# Minibinder replacements against a Shewanellaceae alkyl hydroperoxide reductase

The target is an alkyl hydroperoxide reductase/thiol specific antioxidant/Mal allergen protein from Shewanellaceae.

Target sequence: MRLLKSALLFILFAGNLQAAEVLNVAPNFNLADPQGKMHTLAEYKGKPMIIHFWATWCPYCKKLQPGLESLRKEYANTDLQILGISFNEDEGAMPAETLKKRGIGFPTLINGESAAKSYGVPGTPTTVFINRGGEIVWVTNISDPNDPNLNAATEFILKN

Starting binder: VELIDNGDYLIVKKDGYNYLFRYRPSTGKFLYMLYTEDGRLLFFKSKKVPKDKLKEAIKEILSQ

The predicted pose of the binder on its target:
């Protein structure tokens, strides 16, 4: 009989080791939204945050996004922040319009190449979980929208 | 294998992995990414490739 519950719990908190480990402090960013307004990490200080690094052409991002939208809806009564950062797009790409067409309600910043570099993002999707202290708790490249680690990591950054 | 310069991609399933290739003919930008069968990204690479070398570049990656 597998001890799946205990192993999954340890994997959720200690073992999300497929992604490169970013050592604690989330790098800053200074990126435009689709209307050209600039946003920084400092605007989210003290709030639990999920950063979704993505591109409109990425089919595995499209696969994951309903799972992140489910988190946004489930935790709507909390101060959880979910933010897209689109990068590596073709000219004329419309990231915010693409999210809207997919029924995805969280905002996105654009032209995020500098942030992808600073966060050590190996490609798309990459999802970064940041606690209230501005520390990276988990970096994952999963695309399964039903992965139970999504909820577990969200609960963790909400409480820590 | 044909990639187009407006976000199209090619996915090749080989040896238990999913290779995603994209190419922008207007800039020569060639992207490839490797995923597990269940869609976990393993790595991403980008480089300039002339269009007449694109098929060779893809074959070389797939022969690894």
């Amino acid at each position: 009989m597998r001890l799946l519950k205990s192993a999954l719990l340890f994997i959720l908190f200690a073992g999300n080791l497929q992604a490169a480990e970013v050592l604690n402090v989330a790098p800053n960013f200074n990126l435009a939204d689709p209307q050209g307004k600039m946003h920084t990490l400092a605007e989210y200080k003290g709030k639990p945050m999920i950063i979704h690094f993505w591109a409109t052409w990425c089919p595995y991002c499209k696969k994951l996004q309903p799972g992140l939208e489910s988190l946004r809806k489930e935790y709507a009564n909390t101060d959880l922040q979910i933010l897209g950062i689109s990068f590596n797009e073709d000219e004329g790409a419309m990231p915010a319009e693409t999210l809207k067409k997919r029924g995805i309600g969280f905002p996105t910043l654009i032209n995020g190449e500098s942030a992808a570099k600073s966060y050590g993002v190996p490609g798309t999707p990459t999802t970064v979980f940041i606690n209230r202290g501005g520390e990276i708790v988990w970096v994952t490249n999963i695309s399964d929208p039903n992965d139970p680690n999504l909820n577990a990591a969200t609960e963790f950054i909400l409480k820590n | 294998v044909e990639l187009i310069d407006n976000g199209d991609y090619l996915i090749v399933k080989k040896d238990g992995y999913n290779y995603l290739f994209r190419y922008r003919p207007s800039t020569g930008k060639f992207l490839y990414m490797l995923y597990t069968e269940d869609g976990r990204l393993l790595f991403f690479k980008s480089k300039k490739v002339p269009k007449d070398k694109l098929k060779e570049a893809i074959k070389e990656i797939l022969s690894q």

All structures and binding changes here came from computer predictions, with nothing measured at the bench.

## M33→Q and L41→V

The first candidate replaced binder residues M33, in strand 4, and L41, in a loop. Neither had assignable contacts, because the starting design could not be placed reliably on the target. Its predicted binding far surpassed that of the start, making it the incumbent, the design to build on and beat.

Q33 lay against target W57 and hydrogen-bonded to T124, including its backbone, something methionine is poorly equipped to do. V41 rested on target G123 and T124, and its backbone hydrogen-bonded to N141. Either replacement, or both, could explain the gain.

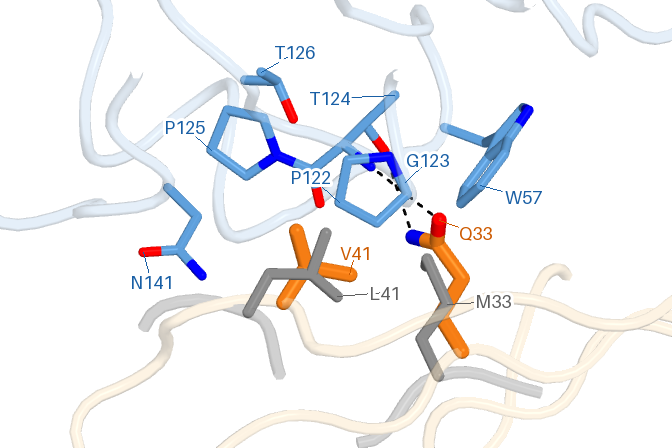
L41→V and M33→Q near target W57, G123, T124 and N141, with old side chains gray, new ones orange and target residues blue. Only one of the repeated predictions is pictured each time, with dashes for its possible hydrogen bonds; the text goes by what most predictions agree on, which may be fewer bonds.

## K29→R and V41→A

Binder K29, in strand 4, only grazed target N88, while V41 sat on G123 and T124. Following these replacements, the target was expected to be bound far worse, so the incumbent stayed.

No reliable pose remained. Alanine may have been too small to cover that patch, although the bulkier arginine could also have contributed.

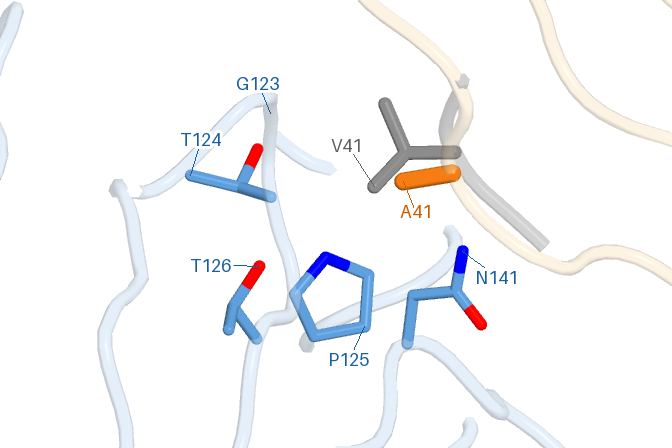
V41→A beside target G123, T124 and N141.

## Y9→M and F44→I

Binder loop residue Y9 leaned on target P59. F44, in strand 5, contacted target F87, N88, P122 and G123 and shared a backbone hydrogen bond with P122. When modeled, the pair appeared to impair binding severely and was dropped.

The binder had no dependable placement. Losing the ring against proline may have mattered, or isoleucine, which branches near the backbone, may have lacked the necessary reach.

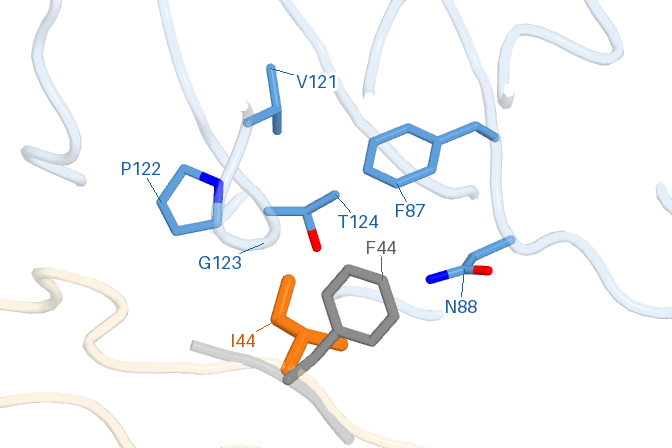
F44→I, laid onto the earlier design's pose, near target F87, N88, P122 and G123.

## L20→Y and F44→M

Binder L20, in strand 3, touched target W57 and P59, and F44 still lay among F87, N88, P122 and G123. Predicted affinity improved, and both replacements were kept.

Y20 retained leucine's partners and added a hydrogen bond to the target W57 backbone. M44 kept the bond to target P122 and nestled against W57, F87 and G123. Elsewhere, binder K29 gained a hydrogen bond to target N88. An aromatic ring plausibly suited the tryptophan and proline, while flexible methionine could adapt to its neighbors.

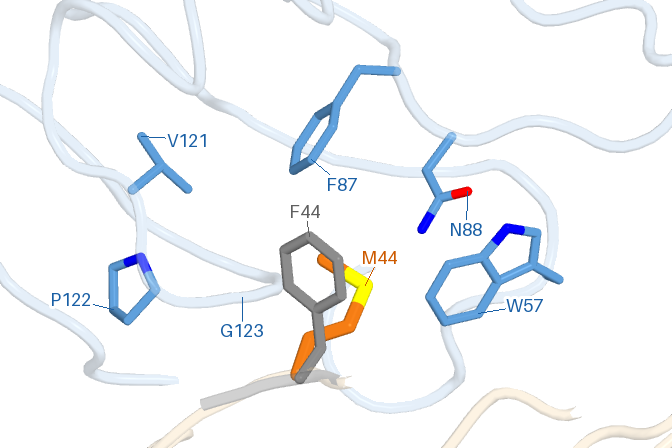
F44→M among target W57, F87, P122 and G123.

## N18→M and V41→L

Binder N18, in strand 3, hydrogen-bonded to target Y60, and V41 covered G123 and T124. Of the two designs, the incumbent was by far the better predicted binder and remained in place.

The candidate could not be docked with confidence. Methionine gave up asparagine's amide, and leucine restored a residue from the unplaced starting design. With alanine's result, this hinted at a narrow size preference at 41.

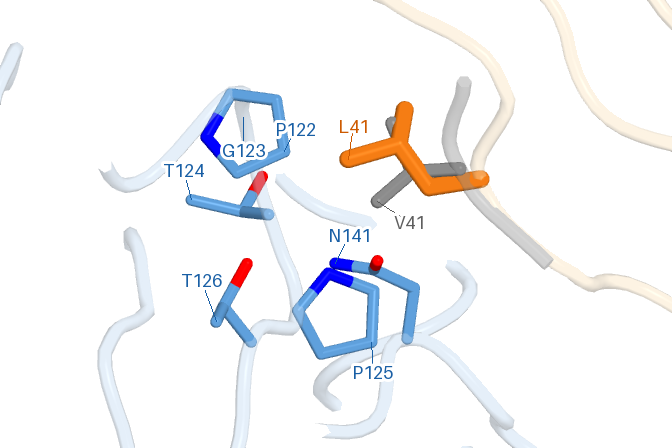
V41→L beside target G123, T124 and N141.

## Y20→P and L42→P

Binder Y20 contacted target W57 and P59, while L42, in strand 5, merely brushed P122. Computed binding by this candidate trailed the incumbent's badly, and it was discarded.

No credible complex emerged. Proline lacks a backbone NH and fits poorly in sheets, so two of them probably disturbed the strands, besides removing the ring at 20.

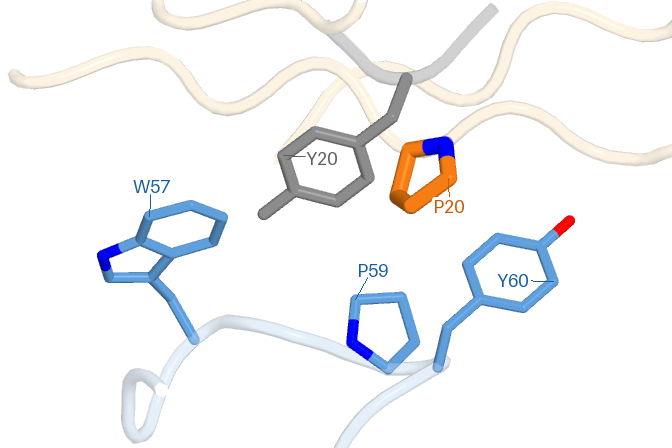
Y20→P, laid onto the earlier design's pose, near target W57, P59 and Y60.

## Y35→H and L42→Y

Binder Y35, in strand 4, rested against target Y60 and hydrogen-bonded to the T124 backbone. L42 had only its light contact with target P122. With these replacements, much weaker binding was predicted, leaving the incumbent unchanged.

The pose became uncertain. Histidine may have been too short to span both partners, or tyrosine may have crowded position 42.

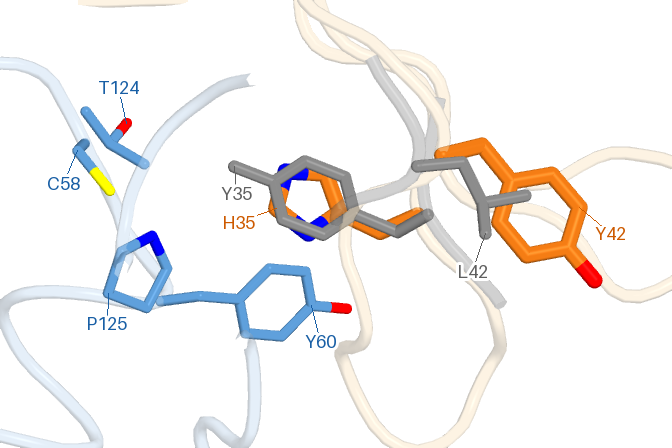
Y35→H and L42→Y with target C58, Y60, T124 and P125.

## Q33→M and D38→E

Binder Q33 touched target W57 and hydrogen-bonded to T124, whereas loop residue D38 scarcely reached S143. In the model, this combination appeared to damage binding greatly, and it was not kept.

Again the binder could not be placed. Losing glutamine's amide seemed a likelier cause than lengthening a peripheral acid.

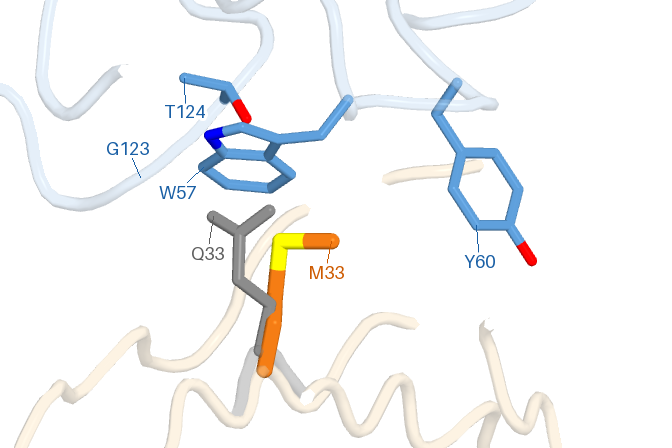
Q33→M, laid onto the earlier design's pose, near target W57, G123 and T124.

## R22→D and Q33→M

Binder R22, in strand 3, lay against target W57 and formed a salt bridge with D90. Q33 held its bonds to target T124. Predicted affinity fell sharply, so the incumbent stood.

There was no trustworthy pose. Aspartate would be expected to repel target D90, but methionine at 33 had already accompanied a similar loss, so the charge reversal's own cost was unclear.

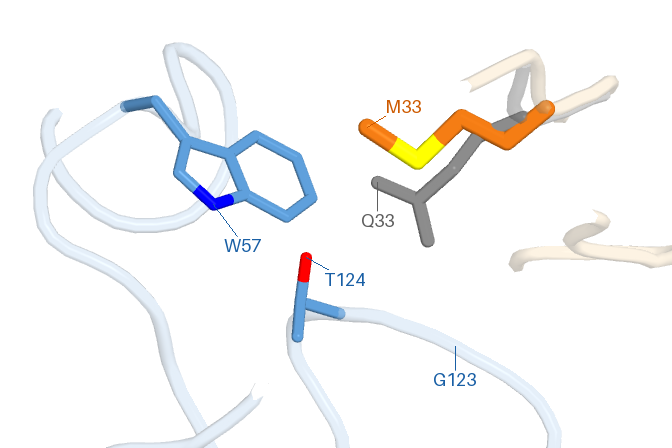
Q33→M, laid onto the earlier design's pose, beside target W57, G123 and T124.

## N18→H and V41→T

Binder N18 was hydrogen-bonded to target Y60, and V41 lay on G123 and T124 with its backbone bonded to N141. Between candidate and incumbent, the prediction favored the incumbent, which was retained.

H18 kept the hydrogen bond and also leaned on target Y60. T41 added bonds to the target T124, P125 and N141 backbones, while binder Q33 shifted from target W57 toward G123 and T124. Threonine's valine-like shape may have preserved the pose, but the extra bonds perhaps failed to repay the cost of burying polar groups.

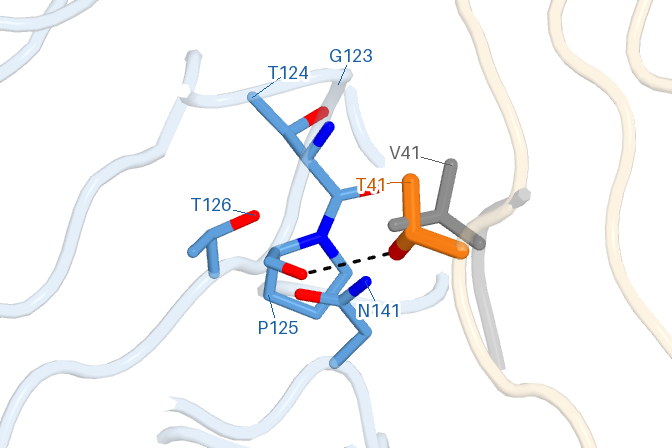
V41→T beside target T124, P125 and N141.

## V1→M and Y20→F

Binder V1, at the N-terminus, had no persistent target contact. Y20 touched target W57 and P59 and hydrogen-bonded to the W57 backbone. The candidate's modeled binding surpassed the incumbent's, and it took over.

F20 kept both packing partners without the hydrogen bond, and M1 stayed off the interface. The hydroxyl thus looked dispensable, with the hydrophobic ring probably doing the useful work.

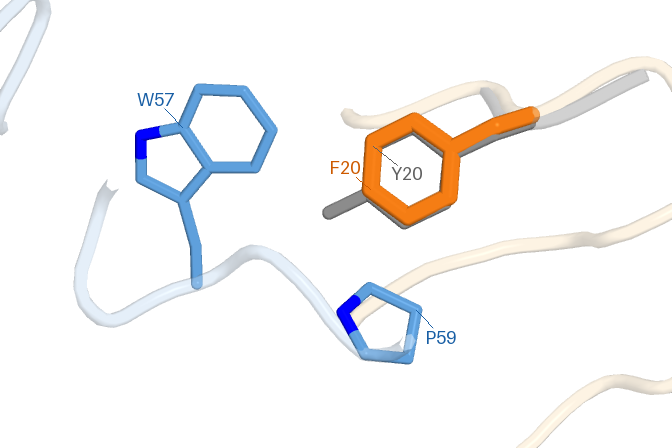
Y20→F against target W57 and P59.

## L31→I and S46→T

Binder L31, in strand 4, contacted target W57, while S46, in strand 5, had no regular partner. After these replacements, the target was expected to be bound better, and both were carried forward.

I31 stayed on target W57, and T46 hydrogen-bonded to N88. Binder K29 also gained bonds to the target N88 and E89 backbones and a salt bridge with D90. Both new residues are β-branched and favor strands, so they may have steadied this part of the sheet.

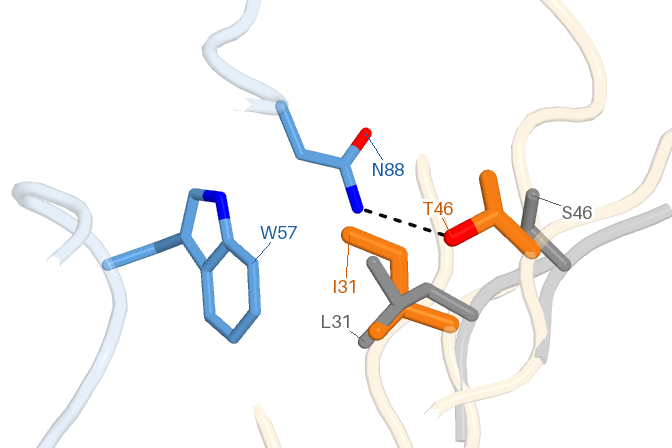
L31→I and S46→T with target W57 and N88.

## K29→L and I31→D

Binder K29 now engaged target N88, E89 and D90, and I31 sat on W57. Modeling suggested that this pair impaired binding heavily, and it was rejected.

L29 made no lasting contact, and D31 only skimmed target N88. Binder M44 lost target W57, and T46 lost its bond to N88. Removing a positive charge and adding a negative one near an acidic loop probably hurt, as did giving up hydrophobic cover for the tryptophan.

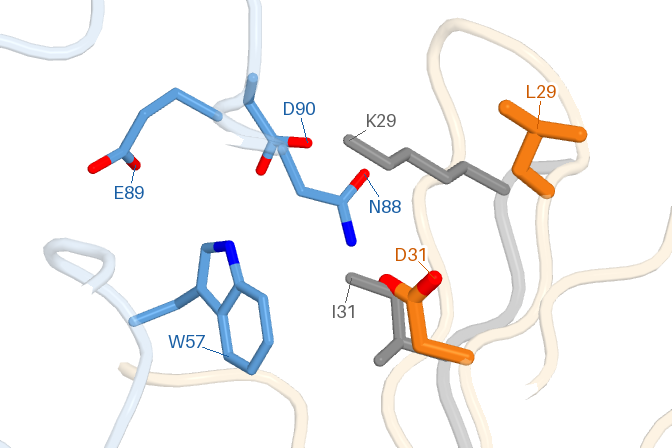
K29→L and I31→D near target W57, N88, E89 and D90.

## L3→I and S26→K

Neither binder L3, in strand 1, nor loop residue S26 touched the target consistently. Computed affinity rose, making this candidate the incumbent.

I3 and K26 were just as uninvolved, so the contacts did not explain the gain.

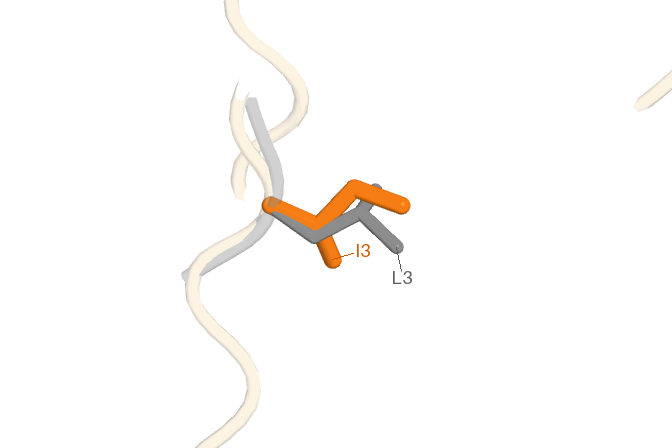
L3→I, with no target residue close enough to draw.

## Q33→T and D38→E

Binder Q33 still bridged target W57 and T124, with D38 just brushing S143. Of the two designs, the incumbent was predicted to bind better and was kept.

T33 had no stable target contact, and E38 only grazed target K63 and S143. Binder M44 traded target F87 for T124, and V41 gained packing against N141. Threonine was probably too short to replace glutamine. Because E38 retained a pose here, methionine looked more responsible for the earlier Q33→M and D38→E result.

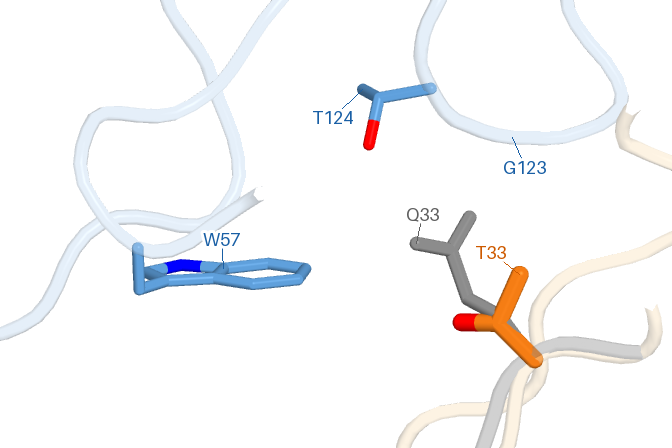
Q33→T near target W57, G123 and T124.

## N18→M and M44→W

Binder N18 bonded to target Y60, while M44 fitted among W57, F87, N88 and G123. This candidate's predicted binding fell far behind the incumbent's, and neither replacement was adopted.

No convincing pose survived. Tryptophan may have overfilled a site that accepted phenylalanine and methionine, but N18→M had also been in an earlier candidate that lost its pose.

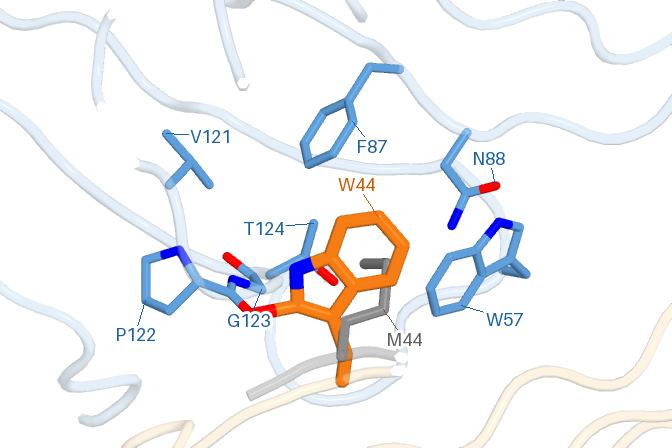
M44→W among target W57, F87, N88, P122 and G123.

## What this target wants from a binder

The best design was the L3→I and S26→K candidate, which had a confidently modeled interface and far better predicted binding than the start.

Final binder: MEIIDNGDYLIVKKDGYNYFFRYRPKTGKFIYQLYTEDGRVLFMKTKKVPKDKLKEAIKEILSQ

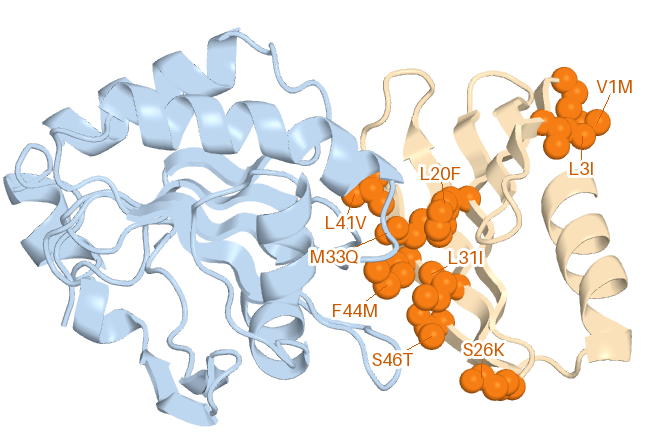
The final complex, with the target pale blue, the binder pale orange and side chains that differ from the start as orange spheres.

The predictions favored hydrophobic cover around target W57, supplied by an aromatic ring at binder position 20, isoleucine at 31 and flexible methionine at 44. Along target P122 to T124, they favored compact valine at 41, the long amide of Q33 and the backbone hydrogen bond from position 44.

Target N88 to D90 was matched by positively charged binder R22, R24 and K29, plus the hydroxyl of T46. Binder Y9 lay on target P59, N18 and Y35 engaged Y60, and G39 to V41 met the target's N141 to S143 loop.

The predictions argued against strand prolines, acids at 22 or 31, methionine at 18 or 33, a short side chain at 33, resizing 41, and isoleucine or tryptophan at 44. Replacements always came in pairs, so these single-position preferences remain inferences. Extra hydrogen bonds alone did not guarantee better predicted binding.